The target was the carbon storage regulator of Thioalkalivibrio, or possibly one domain of it, with the sequence: METLDLRVGDSFHLGDDIEVVVVQAGCDGQTRLVANAPGHRVQWVDNELLIDRHIRVRFDENHPGRVLVEAAAPVTVVRGDAR

The starting design, a minibinder of 94 residues, had the sequence: NPLEGLTTKEKILILHKVLVKELDKQFKLLLKIAKKRGIKISEKEAAKIMVDKAANVFNGMLSSGVDYLNDPEAGRKVMKEAMIEEMEKILAAN

Predicted starting complex, target first:
């Protein structure tokens, strides 16, 4: 499991071709996650992103701005501004 | 071309802003319609339903193979149709 501390407008990469961005919806004021992941299966379900049926990305309920990445197989996680 | 030279992240954030504006417009319309019809809805639950649907639609756009990042107006139209459909479900359920 990987963790990142992110704010609205921040992003991170999963592997070579997935970028996840922290965004904020207007009408409920809550943050969400969106993935630019052409050719991947991405779903927003039960307050998390599910990518390719095995990568789960969600916010930590106990730490504002903390994002949790859990995967069944190793995946490279790189913060968007660390390249 | 106002999108020329922007990073992928900047285009995602621009598209997101366009989509949130459409979501907010449709949510306000939902509340107005519900009030007009005397339908009592939980605004908090309705907002969550609409935003969760919108999040799924946006993620679907970015995985679809269609280049919405360079055509935010096309993305807005897709979001509008999805939000109208979800609003109709909420009104019908109450």
């Amino acid at each position: 499991m990987e963790t990142l501390d992110l704010r609205v407008g921040d992003s991170f990469h999963l592997g070579d071709d997935i970028e996840v961005v922290v965004v904020q919806a207007g009408c409920d004021g809550q943050t969400r996650l969106v993935a630019n992941a052409p050719g991947h299966r991405v779903q927003w379900v039960d307050n998390e992103l599910l990518i390719d049926r095995h990568i789960r990305v969600r916010f930590d309920e106990n730490h504002p701005g903390r994002v949790l990445v859990e995967a069944a197989a190793p995946v490279t996680v790189v913060r968007g501004d660390a390249r | 071309n106002p999108l020329e030279g922007l990073t992928t992240k900047e285009k995602i954030l621009i598209l997101h802003k366009v989509l949130v504006k459409e979501l907010d417009k449709q949510f306000k319309l939902l509340l107005k319609i519900a009030k007009k019809r005397g339908i009592k809805i939980s605004e908090k639950e309705a907002a969550k339903i609409m935003v969760d649907k919108a999040a799924n639609v946006f993620n679907g756009m970015l995985s679809s193979g269609v280049d919405y990042l360079n055509d935010p107006e096309a993305g807005r139209k897709v979001m509008k149709e999805a939000m109208i459909e979800e609003m109709e479900k909420i009104l019908a359920a109450n």

The site consisted of target strands and their adjoining loops. The binder's first helix ran past target Gly9, Val21 and Val23 to the loop spanning Gln24 to Asp28, while its second helix covered target Arg32 to Asn36, Val42 and Trp44. All structures and effects on binding described here were computed, and none was tested by experiment. Each step applied swaps to the current lead, the best binder up to that point.

The first step combined Ile12Asn and Leu13Ile in the first helix. Both original side chains rested on target Val21, with Ile12 also reaching target Asn36 and Leu13 target Gly9. Predicted affinity fell sharply, and the starting design remained the current lead. The variant could not be placed reliably, so its contacts were unknown, but a polar amide was plausibly a poor partner for the hydrophobic valine.

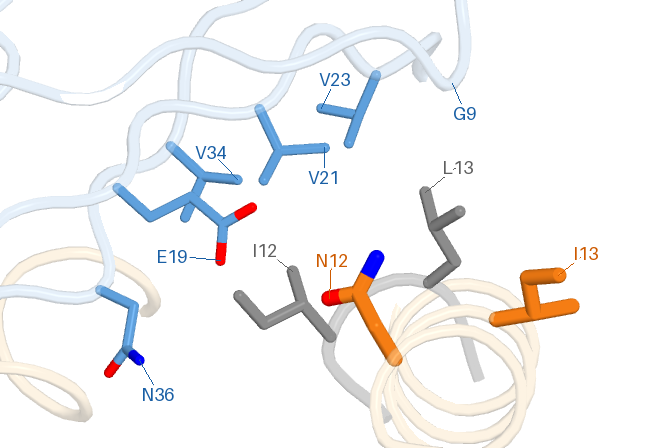
Ile12Asn and Leu13Ile are overlaid on the earlier pose near target Gly9, Val21 and Asn36, with old side chains gray, new ones orange and target residues blue. Dashes in these pictures mark polar contacts in a single prediction; the text goes by what most predictions agree on, which may be fewer bonds.

Lys9Leu came next, with Asn59Phe in the second helix. Lys9 had hydrogen-bonded to the target backbone at Gly9, and Asn59 had done so at Leu33 and Ala35. The modelled interaction became much weaker. Leucine kept the lysine's contact with target Val21, and phenylalanine spread over a patch including target Val34, Trp44 and Leu49. Neither side chain could form hydrogen bonds, and the broader packing apparently did not compensate.

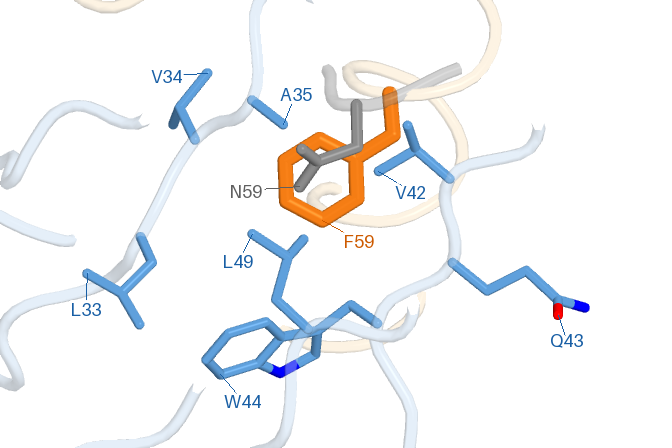
Asn59Phe is shown among target Leu33, Val34, Ala35 and Trp44.

His16Asn and Asp24Glu changed the first helix, where His16 lay against target Val23 and Gln24, and Asp24 touched target Gly26 and bonded to the backbone of Cys27. Predicted affinity rose greatly, making this variant the current lead. Asn16 stayed on target Val23 and added a hydrogen bond to the Gln24 backbone. Glu24 preserved the bond to target Cys27, which binder Val51 now touched as well. A better polar fit to the loop may have helped, though the two swaps could not be separated.

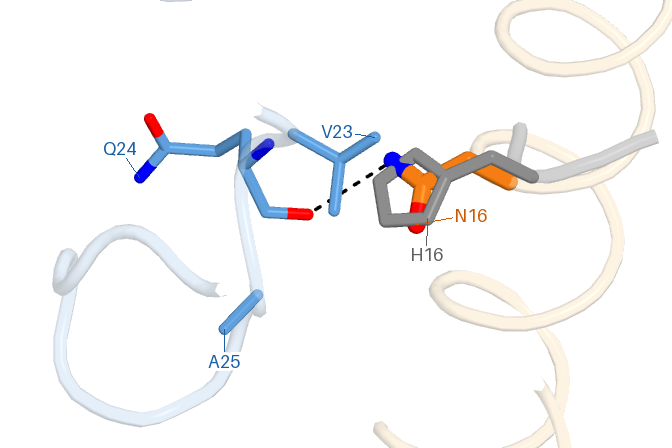
His16Asn appears beside target Val23, Gln24 and Ala25.

With those swaps carried forward, Lys9Tyr and Asp52Tyr replaced the lysine bonded to target Gly9 and a second-helix aspartate that formed a salt bridge with target Arg32. The result was a far weaker modelled interaction. Tyr9 lay on target Gly9, Ser11 and Val21, and Tyr52 on target Trp44. Both polar links were gone, and aromatic surface seemed an inadequate substitute.

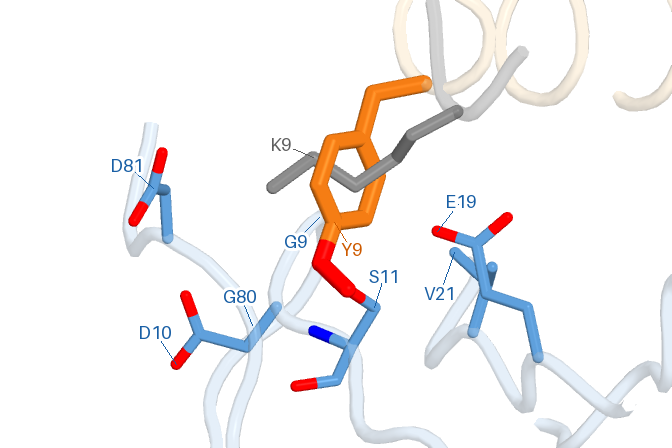
Lys9Tyr is drawn with target Gly9, Ser11 and Val21.

Ile12Leu altered the residue spanning target Val21 and Asn36, and Asn16Tyr the one facing target Val23 and Gln24. Predicted affinity fell, so neither was kept. Tyr16 retained both the packing and the backbone hydrogen bond, but Leu12 reached only target Val21, and binder Lys9 and Leu13 lost packing nearby. The new shapes may have seated this part of the helix less snugly.

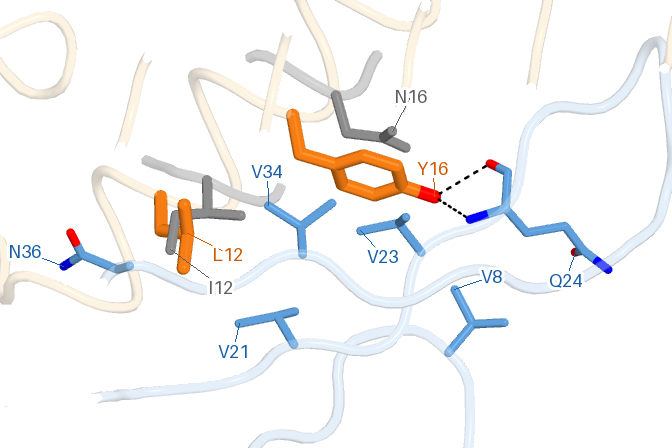
Asn16Tyr and Ile12Leu are shown against target Val21, Val23, Gln24 and Asn36.

Another step paired Val20Ala with Phe58Trp, at positions that had covered target Ala25 and Val34, respectively. The modelled interaction weakened greatly. Alanine only grazed target Gln24 and Gly26, while tryptophan stayed on target Val34 without finding another partner. Lost hydrophobic contact on one helix, or awkward bulk on the other, could have been responsible.

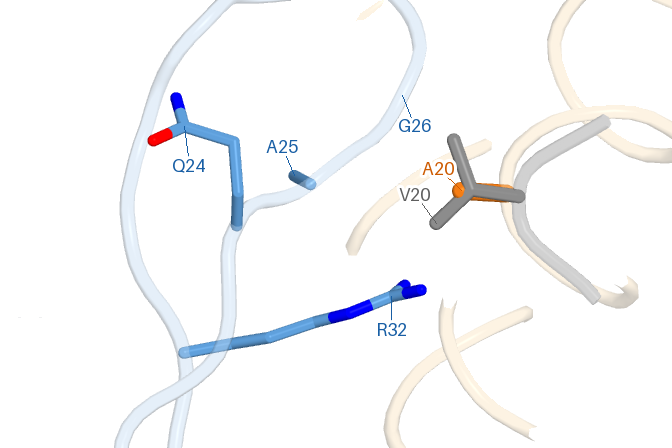
Val20Ala is seen next to target Gln24, Ala25 and Gly26.

In the second helix, Ala47Leu enlarged a residue that just brushed target Cys27, and Asp52Gln neutralized the partner of target Arg32. A steep fall in predicted affinity followed. Leu47 settled on target Cys27 and Asp28, but binder Leu23, Phe27 and Val51 all left that cysteine, and Gln52 found no lasting partner. The variant seemed to have given up a salt bridge while merely rearranging its packing.

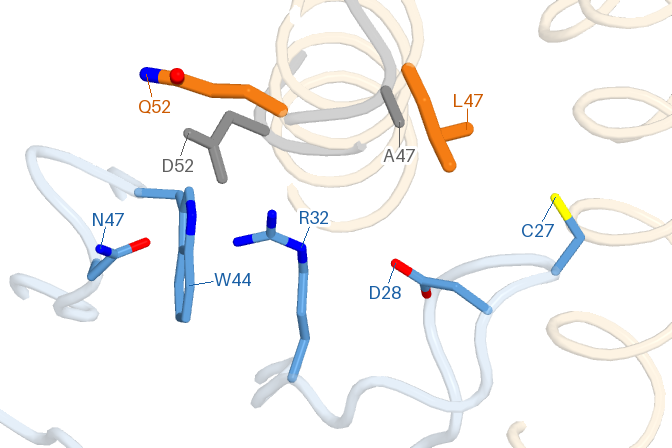
Asp52Gln and Ala47Leu appear with target Cys27, Asp28 and Arg32.

Ile12Asn was then combined with Asn56Ala. The isoleucine sat on target Val21 and Asn36, whereas Asn56 only skimmed target Gln43 and Trp44 in the current lead. Predicted affinity dropped heavily, and no dependable binding geometry emerged. Since both variants containing Ile12Asn behaved this way, the loss of hydrophobic character there was a reasonable suspect.

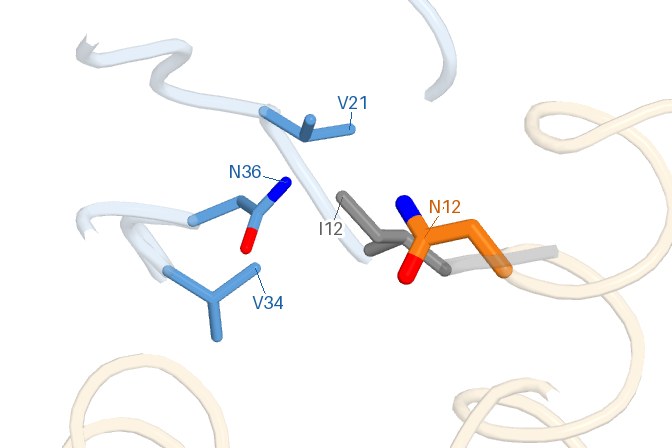
Ile12Asn is superimposed on the earlier pose beside target Val21, Val34 and Asn36.

Val20Leu lengthened the side chain over target Ala25, while Asn59Val replaced the amide bonded to the backbone of target Leu33 and Ala35. This made the modelled interaction much weaker. Leu20 touched target Gln24 and Ala25, and Val59 met target Val42 and Gln43, but several binder contacts with target Cys27 disappeared. Valine, although close to asparagine in size, could not supply its hydrogen bonds, which probably contributed.

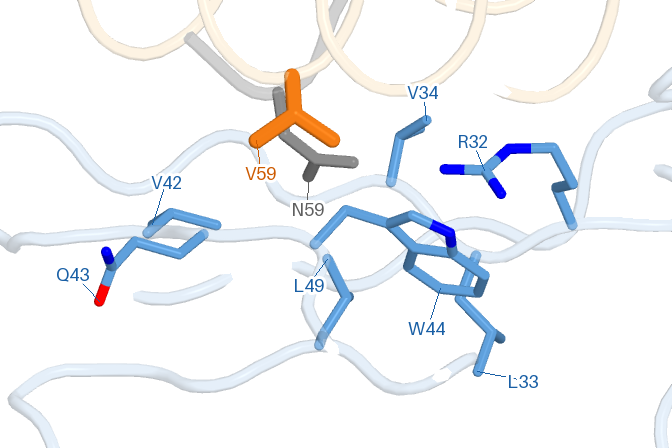
Asn59Val is displayed near target Leu33, Val34, Val42 and Gln43.

Leu23Tyr, at a first-helix position touching target Cys27, accompanied Asn59Met, which replaced the same backbone-bonded asparagine. Predicted affinity fell far below that of the current lead. Tyrosine remained on the cysteine, but methionine contacted only target Trp44, which binder Ala55 no longer touched. A flexible, largely nonpolar chain appeared ill suited to the backbone groups that asparagine had engaged.

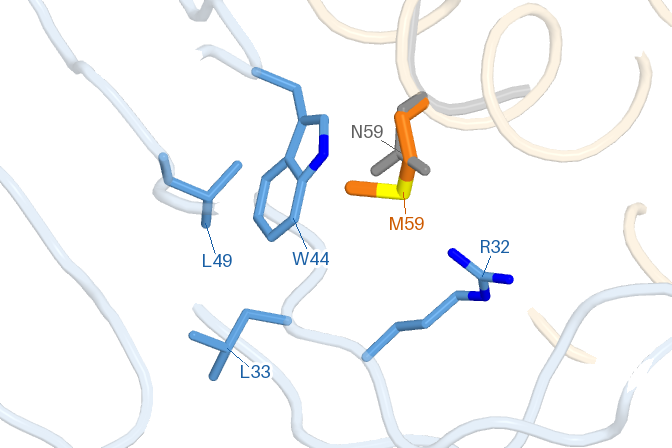
Asn59Met is shown near target Leu33 and Trp44, with the old binder overlaid on the new pose.

Thr8Tyr changed a first-helix residue at the fringe of target Glu19 and Asn36, and Asp52Gly removed the side chain paired with target Arg32. The modelled interaction was far weaker. Tyr8 remained as peripheral as threonine had been, and Gly52 scarcely reached target Trp44. With other contacts unchanged, the missing salt bridge was a likely cause, although glycine can also destabilize a helix.

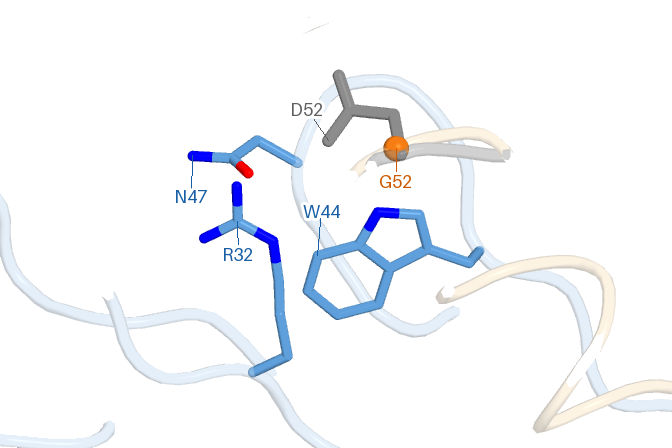
Asp52Gly is drawn alongside target Arg32, Trp44 and Asn47.

Lys9Trp and Leu13Ser both faced target Gly9, which the lysine had hydrogen-bonded to and the leucine had leaned against. Together they lowered predicted affinity sharply. Tryptophan covered target Gly9, Val21 and Arg83 without the backbone bond, and serine made no persistent contact. Either the lost bond or the lost leucine packing could have outweighed the larger ring's surface.

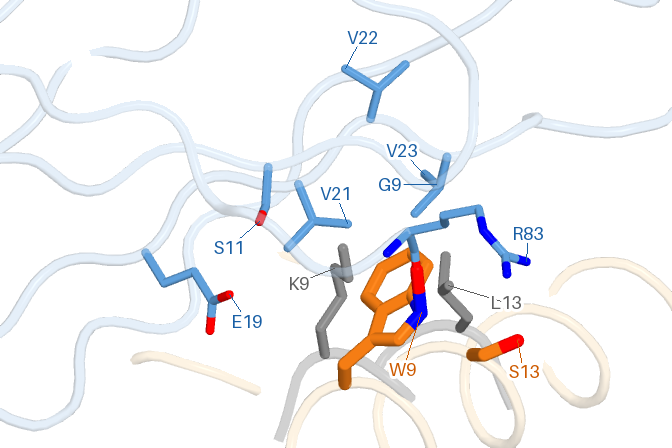
Lys9Trp and Leu13Ser appear with target Gly9, Val21 and Arg83.

Val51Tyr replaced a second-helix residue nestled against target Cys27, Asp28 and Arg32, and Leu69Glu a loop residue in marginal contact with target Asn36. Predicted affinity was essentially unchanged, and the current lead stayed. Tyr51 made a hydrogen bond to target Arg32 through its backbone, while Glu69 had no regular partner. Binder Ser63 gained a backbone bond to target Gly39, but packing on target Cys27 and the bond to target Leu33 were lost. Gains and losses may have cancelled.

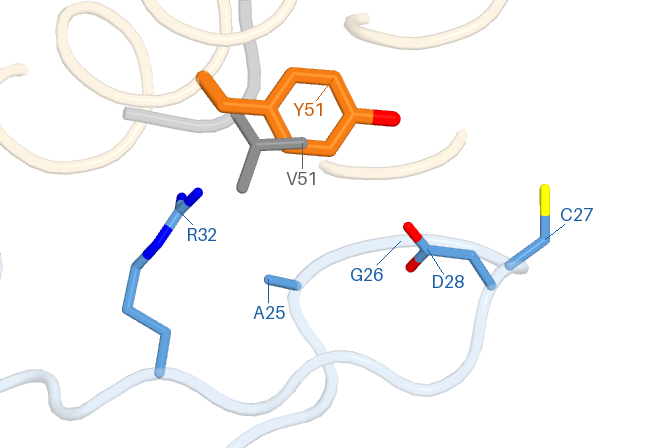
Val51Tyr is pictured by target Cys27, Asp28 and Arg32.

Ile12Tyr and Asp52His put rings in place of the isoleucine on target Val21 and Asn36 and the aspartate paired with target Arg32. The modelled interaction weakened severely. No trustworthy pose was obtained, so contacts could not explain the result, although extra bulk at position 12 and lost charge at 52 were both plausible causes.

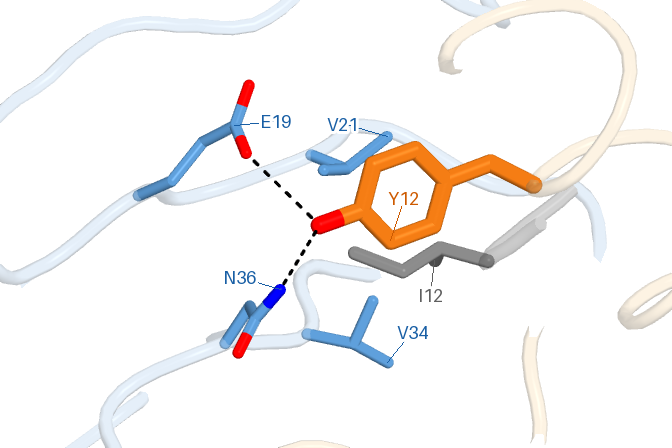
Ile12Tyr is shown with target Glu19, Val21, Val34 and Asn36.

Arg37Lys, at a first-helix position with no consistent target contact, was joined by Val51Thr, where valine had touched target Cys27, Asp28 and Arg32. The modelled interaction held about level, and the swaps were not retained. Lys37 likewise found no stable partner. Threonine kept similar packing and bonded to the backbone of target Cys27 as binder Glu24 ceased to do so, suggesting an even exchange.

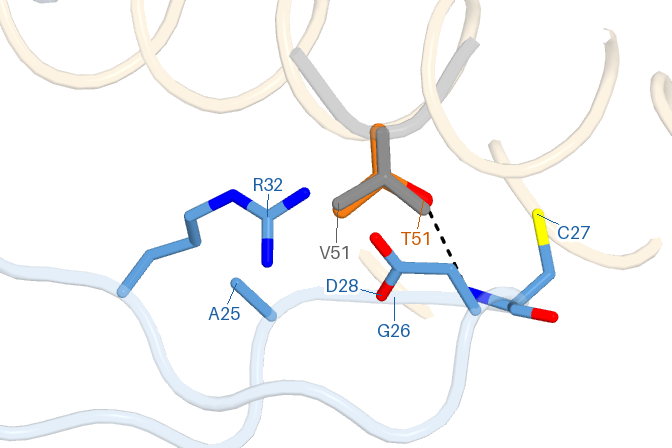
Val51Thr is seen beside target Gly26, Cys27, Asp28 and Arg32.

Asn56Leu and Asn59Lys replaced two asparagines, the former lightly touching target Gln43 and Trp44, the latter bonded to target Leu33 and Ala35. There was a large fall in predicted affinity. Leu56 made no sustained contact, and Lys59 lay along target Gln43 and Trp44 without the backbone bonds. Polarity alone seemed insufficient at position 59, where a short amide could both donate and accept hydrogen bonds.

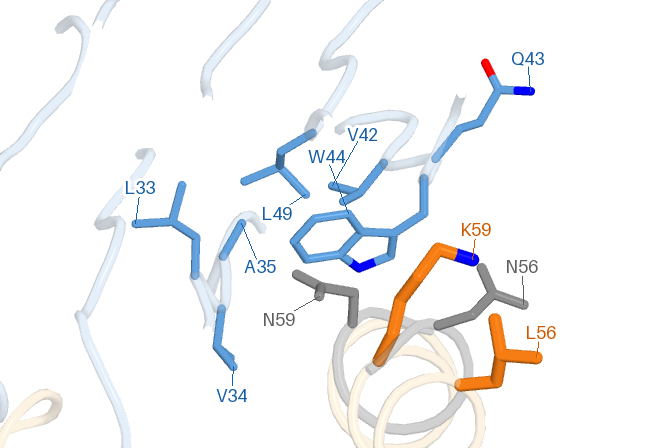
Asn59Lys and Asn56Leu are drawn among target Leu33, Ala35, Gln43 and Trp44.

Leu23Glu and Val51Ala changed two hydrophobic neighbours of target Cys27, of which the valine also touched target Asp28 and Arg32. The modelled interaction grew stronger, and the variant became the current lead. Glu23 lay against target Gly26 and Cys27, formed the Cys27 backbone bond previously made by binder Glu24, and added a salt bridge to target Arg32. Ala51 retained contact with target Asp28. The smaller residue may have made room for glutamate to serve both backbone and charge, but neither swap was tried alone.

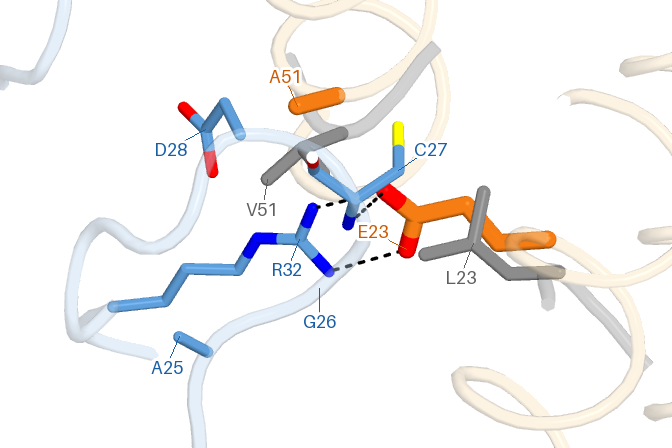
Val51Ala and Leu23Glu appear with target Gly26, Cys27, Asp28 and Arg32.

On that background, Asn16Gln extended the amide bonded to target Gln24, and Ala55Phe enlarged a small second-helix residue against target Trp44. Predicted affinity fell steeply. Gln16 preserved the asparagine's contacts, while Phe55 reached across target Arg32, Leu33, Val34 and Trp44. The arginine switched its salt bridge from binder Glu23 to binder Asp52, which now lay near the like charge of target Asp28. The ring may have disturbed this charge arrangement.

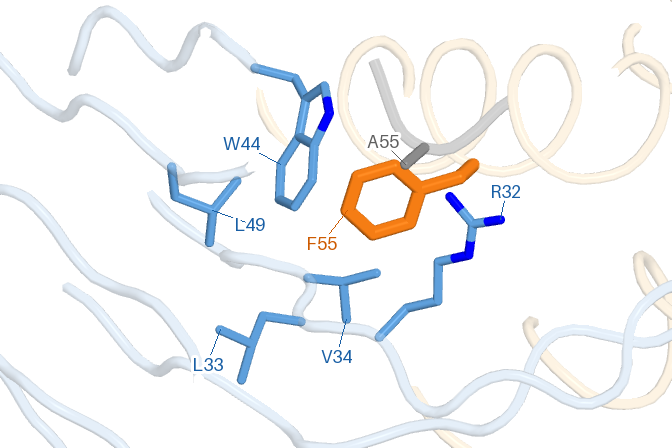
Ala55Phe is shown amid target Arg32, Leu33, Val34 and Trp44.

The best design overall carried His16Asn, Leu23Glu, Asp24Glu and Val51Ala. Its interface was modelled with confidence, and its predicted affinity was far above that of the starting design.

Its sequence was: NPLEGLTTKEKILILNKVLVKEEEKQFKLLLKIAKKRGIKISEKEAAKIMADKAANVFNGMLSSGVDYLNDPEAGRKVMKEAMIEEMEKILAAN

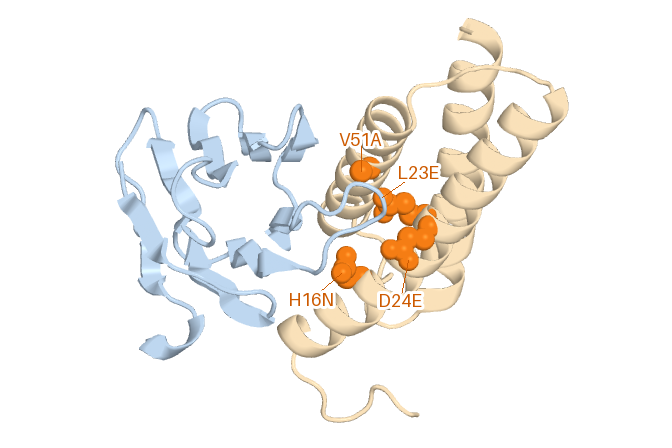
The whole final complex shows the target in pale blue and the binder in pale orange, with side chains that differ from the start as orange spheres.

Taken together, the predictions favored a binder that met the target's exposed backbone with well-placed polar side chains: Lys9 at target Gly9, Asn16 at target Gln24, Asn56 at target Trp44, and Asn59 at target Leu33 and Ala35. They also favored a carboxylate for target Arg32. Binder Asp52 supplied it at first, whereas the best design used Glu23, which also bonded to the target Cys27 backbone, accompanied by Glu24 and a small Ala51. Around these links, binder Ile12, Leu13, Val20, Phe27, Phe58 and Leu62 provided hydrophobic packing, and Ala55 fitted compactly against target Trp44.

The predictions disfavored variants that traded the hydrogen bonds of binder positions 9 or 59 for packing, left target Arg32 without an acidic partner, replaced binder Ile12, or put a large ring at binder position 55. Because every step changed two residues, these preferences were inferences, best supported where several different pairs pointed the same way.